# Fitting an antibody to a PemK/MazF family toxin

An arginine projecting from a strand, with acidic antibody side chains gathered around it, marked this site on a bacterial PemK/MazF family toxin from a type II toxin-antitoxin system.

Target sequence: MPSTTTYEFGNVLLVPFPLSDQSTNKKRPAVVISSGAYHQAHPDLILIAVTSQISTPRFGDLIIQDWQSAGLLKASMIKPAITTIEQKLVIRKLGTLQSSDQQDLHQLLQTILGI

Starting antibody Fv: VH: EVQLVESGGGLVQPGGSLRLSCAASGFTFSDFEMNWVRQAPGKGLEWVGEIDSKPSGSTTHYAESVKGRFTISRDDSKNSLYLQMNSLKTEDTAVYYCARLLVPPPEFLGSPDQFAPWGQGTTVTVSS VL: DIVMTQTPLSLSVTPGQPASISCKSSQSYRLSDVSLIVNWVLQKPGQSPQRLIYENSNRDSGVPDRFSGSGSGTDFTLKISRVEAEDVGVYYCMQEGIPYTFGQGTKLEIK

Predicted structure:
Amino acid sequence: MPSTTTYEFGNVLLVPFPLSDQSTNKKRPAVVISSGAYHQAHPDLILIAVTSQISTPRFGDLIIQDWQSAGLLKASMIKPAITTIEQKLVIRKLGTLQSSDQQDLHQLLQTILGI
Amino acid sequence: EVQLVESGGGLVQPGGSLRLSCAASGFTFSDFEMNWVRQAPGKGLEWVGEIDSKPSGSTTHYAESVKGRFTISRDDSKNSLYLQMNSLKTEDTAVYYCARLLVPPPEFLGSPDQFAPWGQGTTVTVSS
Amino acid sequence: DIVMTQTPLSLSVTPGQPASISCKSSQSYRLSDVSLIVNWVLQKPGQSPQRLIYENSNRDSGVPDRFSGSGSGTDFTLKISRVEAEDVGVYYCMQEGIPYTFGQGTKLEIK
């Protein structure tokens, strides 16, 4: 059942985005927040959303400092929208967050998940 | 103007090798994944493999039918894509296209109407 | 690998009449509100392939509005409301996941 592709925390992926109108499909970047151990045991990923709409950050948003090295082509931020997707629906891996952005993401998750 | 031009096709014996090139122009080549797609005479399109963009680490993926025999590479300084074909078989006889297949999301690159260029193809014939 | 199965493999259509091409994915998904992303490509006689429809239903620039794409989940359709002589060629569906896979192609001819 496990995919031959392995994913790790901080990977930046291109994934299909679920919409209320199933006839309209879109792709969005998202960041893996689930662990490798989870991916080995389950067919799913837990992801947090990415947007290039960075003009009005709010509580729970995180500006990605080194978006270019992470495989993004526009300045981007993480939004606190968390979702689950099957690993086999991943379109491609774009890159990986740099370690400092991963540290900021850890802090974000502690803040928004109440842990 | 966005263009992709393949070259390097020809006649080769089974077990031989051949290297295809694809020259790209009119876009920022390093920002995009690149693909090889082939079409055997009278047959449909078959994806051969891809190489990811430079920001994505230029990682390669291959169709099972060519894995271990074909190698895709890119030279971003020359806006060029390559396909090294080794241990060629008669089944590899085809027109080979280079192409951009991925449609970038608007939040990633802006417009979803970005061009999806295909080259004109180069013919590889594997025959004794 | 996701297999994309097209039906029919060949169409002969009188000009002005509609045409419909079906594309079905071999995969099923447990998460019912997520759909495979499918593009449609046309190869006209003697030409390289060119994309017509992206992300299931969006027409590329310059594609006439008589072409429409629809579908979700595993079932996808390309429709041509009124076939014209210039529409002759082979139509392929393609899914965007790695590895990319094409349908077998549907050859459209004028009767």
């Amino acid at each position: 059942m496990p995919s031959t592709t392995t994913y790790e925390f901080g990977n930046v992926l291109l994934v299909p985005f679920p919409l209320s109108d199933q006839s309209t499909n879109k792709k969005r970047p998202a960041v893996v927040i689930s662990s490798g151990a989870y991916h080995q045991a389950h067919p799913d990923l837990i992801l947090i959303a990415v947007t290039s709409q960075i003009s009005t950050p709010r509580f729970g948003d995180l500006i990605i400092q080194d978006w270019q090295s992470a495989g993004l082509l526009k300045a981007s931020m993480i939004k606190p929208a968390i979702t689950t997707i099957e690993q086999k629906l991943v379109i491609r891996k774009l890159g990986t967050l740099q370690s400092s952005d991963q540290q900021d993401l850890h802090q974000l998750l502690q803040t928004i998940l109440g842990i | 103007e966005v263009q992709l031009v393949e070259s390097g096709g020809g006649l080769v014996q089974p077990g031989g090798s051949l290297r295809l090139s694809c020259a790209a122009s009119g876009f920022t080549f390093s920002d995009f994944e690149m693909n090889w797609v082939r079409q055997a005479p009278g047959k449909g399109l078959e994806w051969v493999g891809e190489i990811d963009s430079k920001p994505s680490g230029s990682t390669t993926h291959y169709a099972e039918s060519v894995k271990g025999r074909f190698t895709i590479s890119r030279d971003d300084s020359k806006n060029s894509l390559y396909l090294q074909m080794n241990s060629l078989k008669t089944e590899d006889t085809a027109v080979y296209y280079c192409a951009r297949l991925l449609v970038p999301p608007p939040e990633f690159l802006g417009s979803p109407d970005q061009f999806a260029p295909w080259g004109q193809g180069t013919t590889v014939t594997v025959s004794s | 690998d996701i297999v994309m199965t097209q039906t029919p493999l060949s169409l002969s259509v009188t000009p002005g009449q509609p045409a419909s091409i079906s594309c079905k994915s071999s995969q099923s998904y447990r998460l019912s509100d997520v759909s495979l992303i499918v593009n449609w490509v046309l190869q006209k006689p003697g030409q390289s392939p060119q994309r017509l429809i992206y992300e299931n239903s969006n027409r590329d620039s310059g594609v006439p509005d008589r072409f429409s794409g629809s579908g979700s989940g595993t079932d996808f359709t390309l429709k041509i409301s009124r076939v014209e002589a210039e529409d002759v060629g082979v139509y392929y569906c393609m899914q965007e996941g790695i590895p990319y896979t094409f349908g077998q192609g549907t050859k459209l001819e004028i009767k």

Every structure here was predicted, and every binding outcome was computed from those structures rather than measured. H: and L: mark the antibody's heavy and light chains, target residues have no prefix, and numbering is sequential along each chain.

At the start, that arginine, R92, formed salt bridges with H:E50 and H:D52, while K27 paired with L:E55 and L:E96. Each round edited the best design so far, called the baseline.

## CDR-H3 and the surface around L73

Round 1 introduced H:P104L/H:G110P, and the predicted change in binding was an increase. Neither original CDR-H3 residue had made much contact. The new leucine only grazed L14, K27 and L73, but H:P110 settled against L73 in place of H:L109. H:F108 also reached V50, and L:I98 and L:Y100 met R92. Proline may have steadied the loop, although neither edit was tested alone. Both entered the baseline.

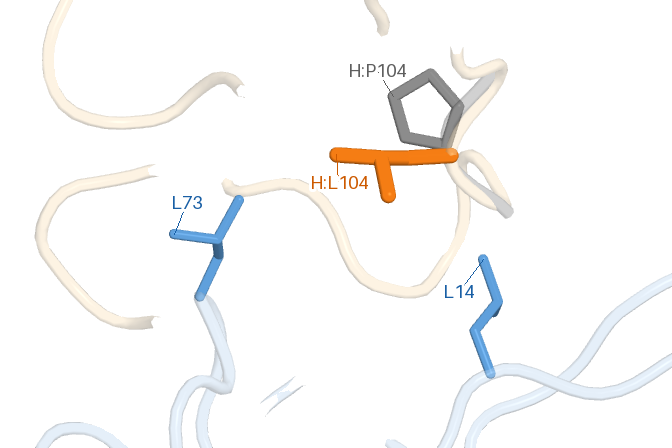
H:P104L beside L14 and L73, with the old side chain gray, the new one orange and target residues blue. Here and below, any dashes link polar atoms that lie close in one sampled model; the discussion ignores those that don't recur across predictions.

Round 2 tried H:F108S/L:Y29H. Predicted affinity worsened sharply, and the pair was dropped. H:F108 had covered P29, V50, T51 and S52, while L:Y29 in CDR-L1 had rested on L89. The variant could not be placed reliably, so its contacts were unknown. Smaller, more polar side chains plausibly gave up useful packing.

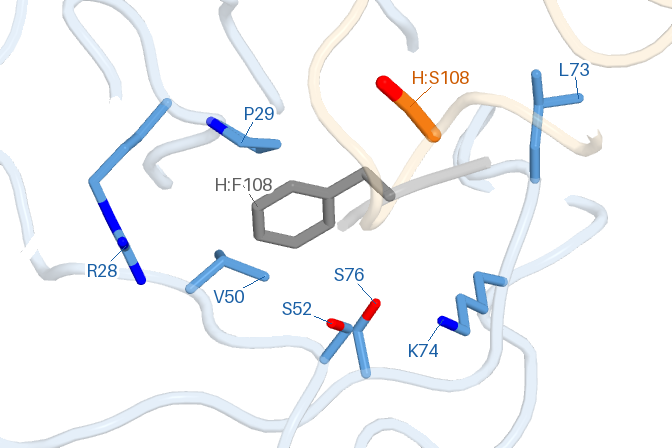
H:F108S overlaid on the baseline pose near P29, V50 and S52.

For round 3's H:E107Y/L:I98R variant, binding was expected to be weaker than the baseline's. The tyrosine lay against K74 but surrendered the glutamate's salt bridge to R28 and backbone hydrogen bonds to S52 and K74. In CDR-L3, the arginine exchanged packing on R92 for hydrogen bonds to the K88 and V90 backbone, and the pose shifted. Making the antibody more positive may have suited this basic surface poorly. Neither edit was kept.

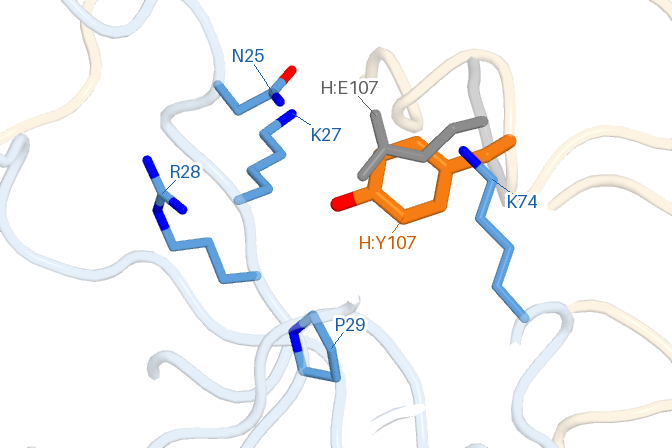
H:E107Y near K27, R28 and K74, with the old binder overlaid on the new pose.

Round 4 made H:L104I, and the computed result was a decrease in binding. The leucine had brushed L14, K27 and L73, whereas the isoleucine brushed L14, I91 and R92. The antibody shifted, losing the salt bridge from H:E50 to R92. Isoleucine branches closer to the backbone, so it may have altered the loop's shape. Leucine stayed.

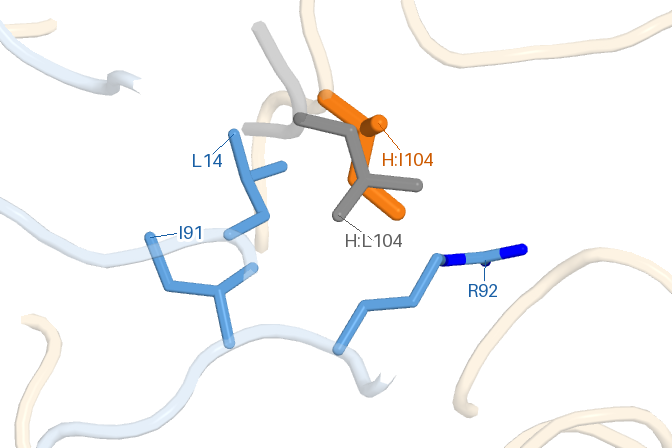
H:L104I near L14, I91 and R92, with the old binder overlaid on the new pose.

## CDR-H2, CDR-L3 and the R92 strand

Round 5 tested H:D52Y. Modelled affinity worsened. By then, this CDR-H2 aspartate had only faint contact with R92 and K93, and the tyrosine packed directly against R92. The added packing may have been worth less than a negative charge near those basic residues. Aspartate remained.

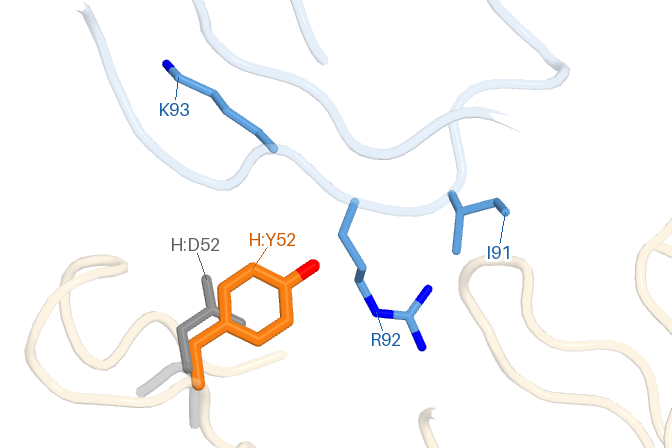
H:D52Y beside I91, R92 and K93.

With H:S56Y/L:E96F/L:Y100D in round 6, expected binding was far weaker than the baseline's. H:S56 had touched L94 and hydrogen-bonded to its backbone, L:E96 had formed a salt bridge with K27, and L:Y100 had packed against and hydrogen-bonded to R92. No trustworthy pose emerged. Crowding near L94 and the missing charge near K27 were both plausible causes, and the set was discarded.

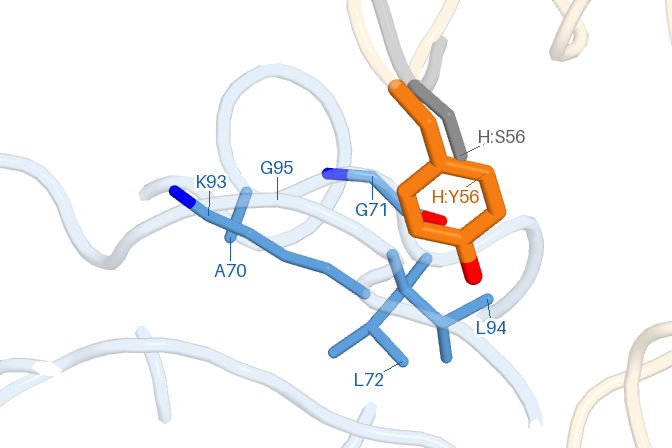
H:S56Y overlaid on the baseline pose near G71, K93 and L94.

Round 7 combined H:D52Y/H:S56I/L:E55Q, and the predicted change was a large decrease in binding. Again the model found no dependable arrangement. The set repeated the unfavorable tyrosine near R92, put a bulkier group without a hydroxyl beside L94, and neutralized a CDR-L2 partner of K27. Their shares of the loss could not be separated, and the baseline stood.

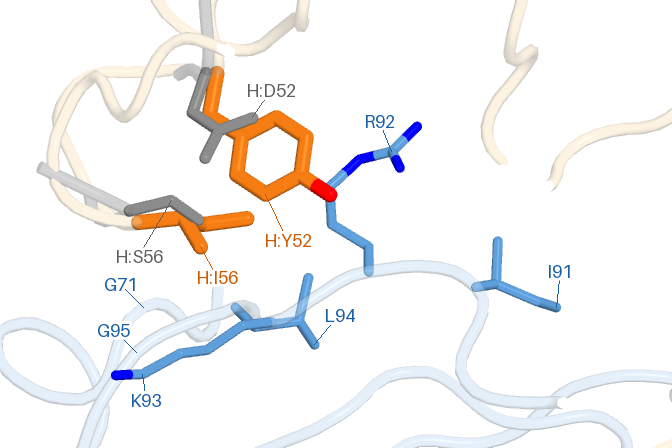
H:S56I and H:D52Y overlaid on the baseline pose near R92, K93 and L94.

Round 8 brought L:G97S. Predicted affinity improved. The glycine had hardly reached I91, whereas the serine rested on L89 and hydrogen-bonded to its backbone. Next door, L:I98 gained backbone-to-backbone hydrogen bonds with V90 and I91, plus packing against I91. A small polar side chain apparently helped align CDR-L3 with the target's backbone. The edit was carried forward.

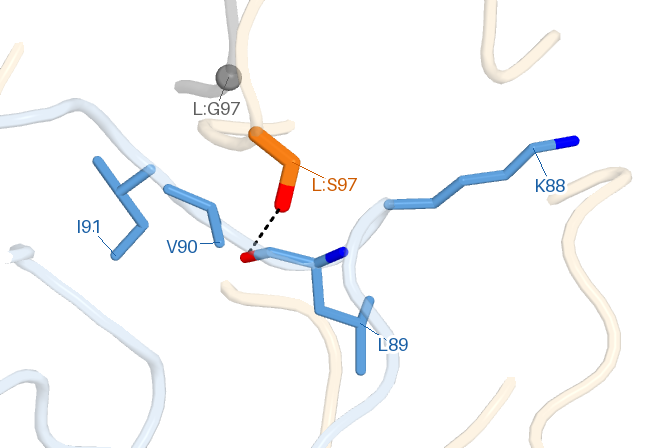
L:G97S beside K88, L89, V90 and I91.

For H:S56A/H:V103G/L:I98K in round 9, binding was expected to fall below the baseline's. The alanine touched K93 and L94 and bonded to L94 through its own backbone, and the glycine preserved a backbone hydrogen bond to K27. The lysine, however, lost the isoleucine's hold on V90 and I91. That loosening may have mattered, but no edit was isolated, and none was retained.

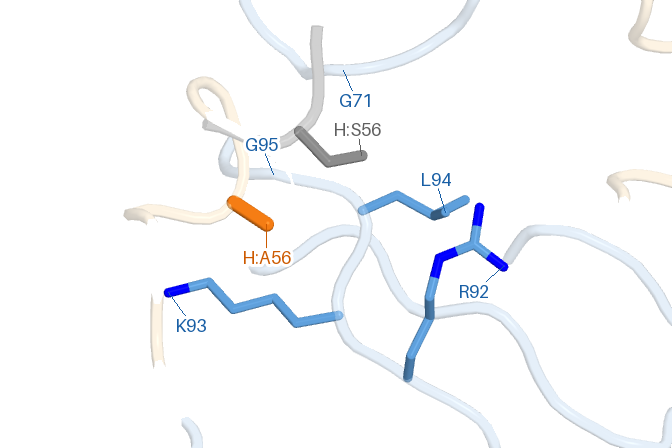
H:S56A near G71, K93 and L94.

## CDR-L1, CDR-H1 and neighboring loops

Round 10 paired H:S56A/L:R30Q, and computed binding decreased. The alanine still lay against L94 but lacked the serine's hydrogen bond. In CDR-L1, the glutamine lost the backbone hydrogen bond that the arginine had made to E86, and its neighbors let go of T84 and I85. Losses on either chain could have explained the result. The baseline was unchanged.

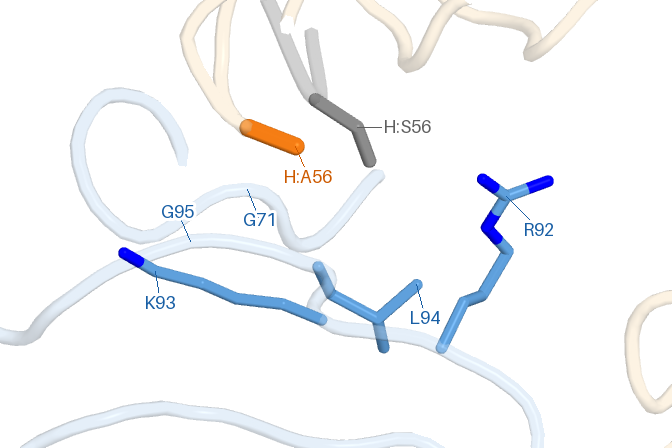
H:S56A beside R92, K93, L94 and G95.

Round 11 tried H:D31N. Predicted affinity was roughly maintained. Aspartate and asparagine both leaned on L73, suggesting that this CDR-H1 contact did not need a charge. Some light-chain contacts with K88, V90 and I91 disappeared without an evident cost. The edit was not adopted.

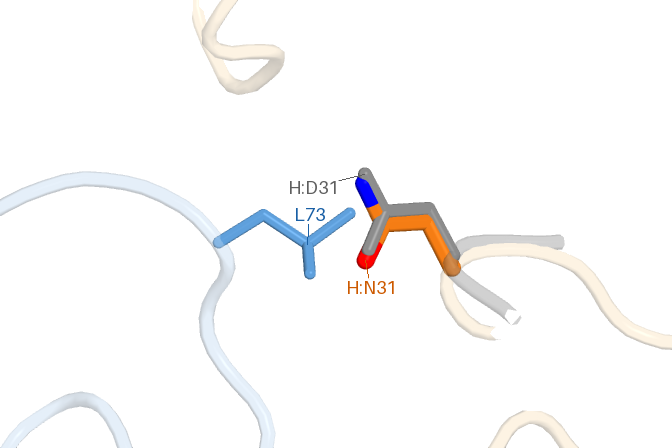
H:D31N beside L73.

For round 12's H:D31N/L:R30Q/L:I37F variant, expected binding was stronger than the baseline's. L:I37 had touched P16, but in a shifted pose the phenylalanine spread across N25, K26, K27 and I91. H:N31 stayed on L73, joined by H:F32, while L:Q30 left E86 for slight contact with K88 and L89. An aromatic ring can cover both nonpolar residues and the hydrocarbon stems of lysines, which offered a possible explanation, though L:I37F was never tested alone. All three edits joined the baseline.

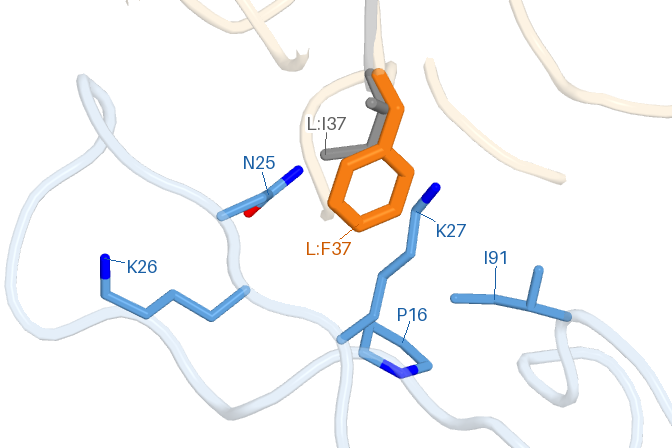
L:I37F among P16, N25, K26, K27 and I91, with the old binder overlaid on the new pose.

## Around R92, L94 and K27

Round 13 introduced H:S56A/L:I98K/L:Y100N, and the predicted change was an increase in binding. The alanine traded hydrogen bonds to K93 and L94 for packing on L94. The lysine lay against R92 as the isoleucine had, now bringing like charges together, and the asparagine largely released the tyrosine's grip on R92. These local changes did not explain the gain.

Elsewhere, H:N31 gained hydrogen bonds to the Q68 and L72 backbone, and the backbone of L:E96 bonded to R92. All three edits were kept. H:S56A and L:I98K had both appeared in losing combinations, so their value may have depended on the surrounding sequence.

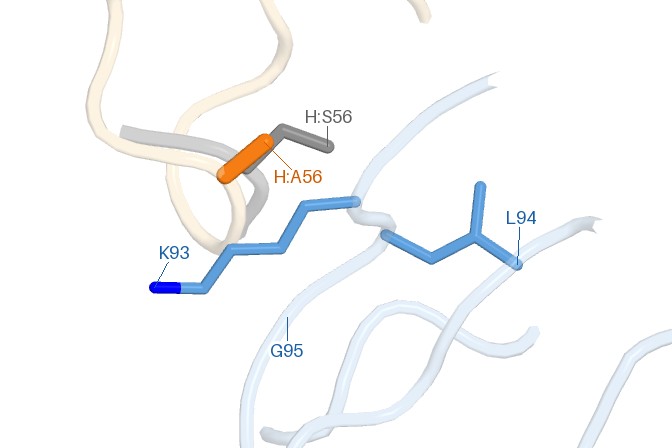
H:S56A near K93, L94 and G95.

Round 14 tested H:S53T/H:V103G. Modelled affinity worsened. The threonine only skimmed L94, as the serine had, and the glycine retained the backbone bond to K27. Farther away, H:N31 lost its bonds to Q68 and L72, and H:L102 left L14. The cost therefore seemed indirect, and the pair was set aside.

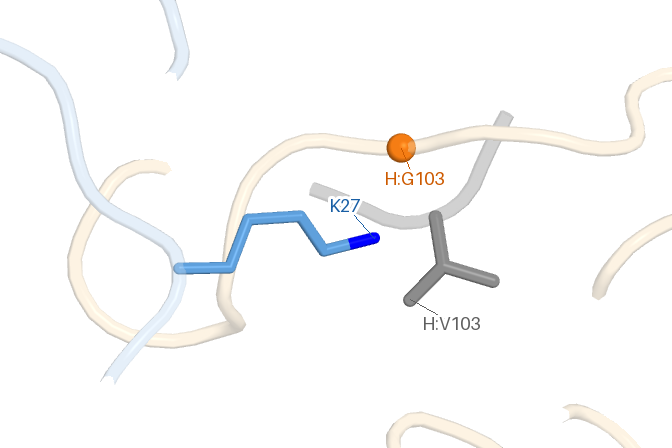
H:V103G beside K27.

For H:V103G/H:F115G in round 15, binding was expected to be on par with the baseline's. The bond to K27 again survived, consistent with its using only the backbone, and neither residue at H:115 made lasting contact. R92 switched its salt bridge from H:E33 to H:D52, and H:L104 replaced H:P105 against L14. Such exchanges may have balanced out. The baseline was retained.

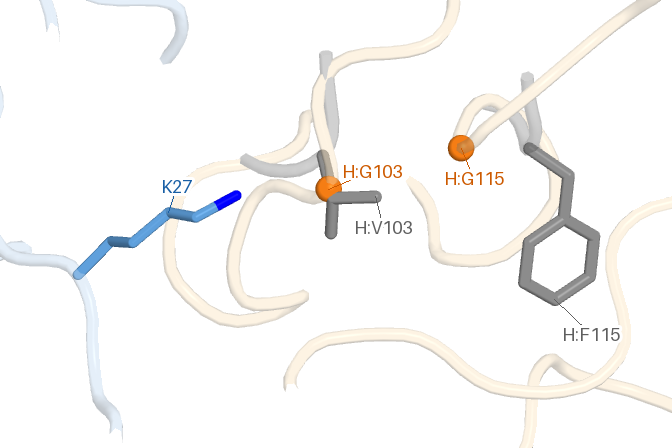
H:V103G and H:F115G, shown with K27.

## The N25 to P29 stretch and the periphery

Round 16 made H:Q114R/L:L36M/L:P99K, and the computed change in binding was a decrease. Of the old residues, only L:L36 had even grazed the target, at N25, and none of the replacements held a contact. H:N31 nevertheless lost its bonds to Q68 and L72, and H:E33 lost its salt bridge to R92. Added positive charge or altered loop shapes might have been responsible. The edits were dropped.

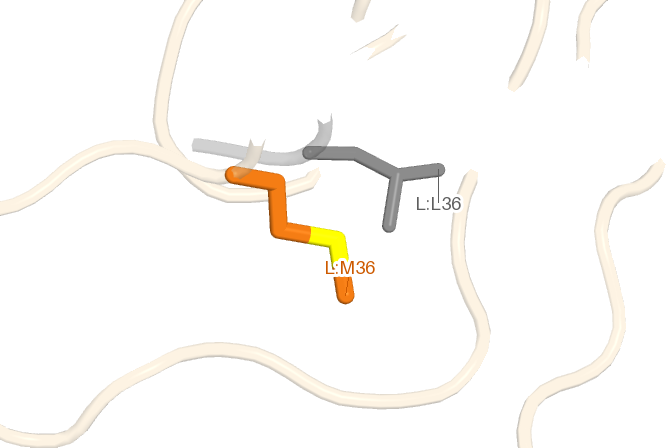
L:L36M, with no target residue close enough to be drawn.

Round 17 tried H:F108Y/L:L36Y. Predicted affinity worsened. H:Y108 kept the packing on P29, T51 and S52 and hydrogen-bonded to R28 and the V50 backbone, while L:Y36 lost the leucine's faint touch on N25. Meanwhile, H:E107 lost its salt bridge to R28, and H:N31 its bonds to Q68 and L72. The new hydroxyl may have competed with a more useful interaction, although the paired edits left that uncertain. Neither was kept.

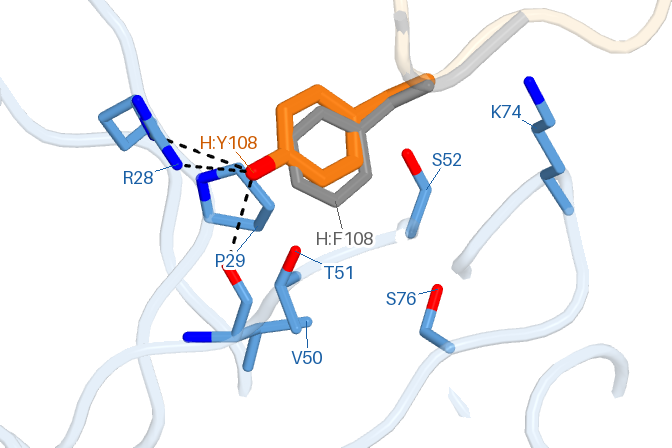
H:F108Y among R28, P29, V50, T51 and S52.

## The whole interface

The best design came from round 13 and was predicted to bind far better than the start, with a confidently modelled interface. It carried H:D31N/H:S56A/H:P104L/H:G110P and L:R30Q/L:I37F/L:G97S/L:I98K/L:Y100N.

Final sequence: VH: EVQLVESGGGLVQPGGSLRLSCAASGFTFSNFEMNWVRQAPGKGLEWVGEIDSKPAGSTTHYAESVKGRFTISRDDSKNSLYLQMNSLKTEDTAVYYCARLLVLPPEFLPSPDQFAPWGQGTTVTVSS VL: DIVMTQTPLSLSVTPGQPASISCKSSQSYQLSDVSLFVNWVLQKPGQSPQRLIYENSNRDSGVPDRFSGSGSGTDFTLKISRVEAEDVGVYYCMQESKPNTFGQGTKLEIK

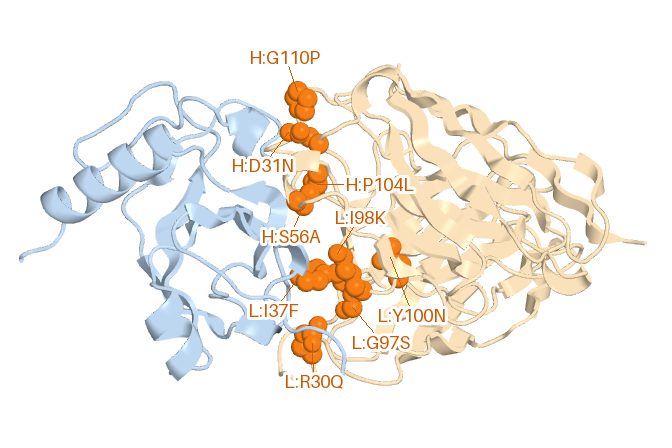
The whole final complex, with the target pale blue, the binder pale orange and side chains that differ from the start as orange spheres.

The predictions favored acidic partners for the target's basic residues: H:E33 for R92, H:E107 for R28, and L:E55 and L:E96 for K27. Around these, they favored aromatic packing from H:F108 over P29 and V50 to S52, from L:F37 across P16, N25, K27 and I91, and from L:Y29 on L89. Nonpolar H:L102 and H:P105 covered L14, and H:P110 covered L73. Small polar residues also suited the site, with H:N31 reaching the target's backbone and serine outperforming glycine at L:97.

The predictions disfavored tyrosine at H:52 and isoleucine at H:104. They also went against combinations that put a bulky residue at H:56, replaced H:F108, or removed acidic partners of K27 or R28. Several retained edits came out ahead only in particular company, so the models supported them as sets rather than as separate gains.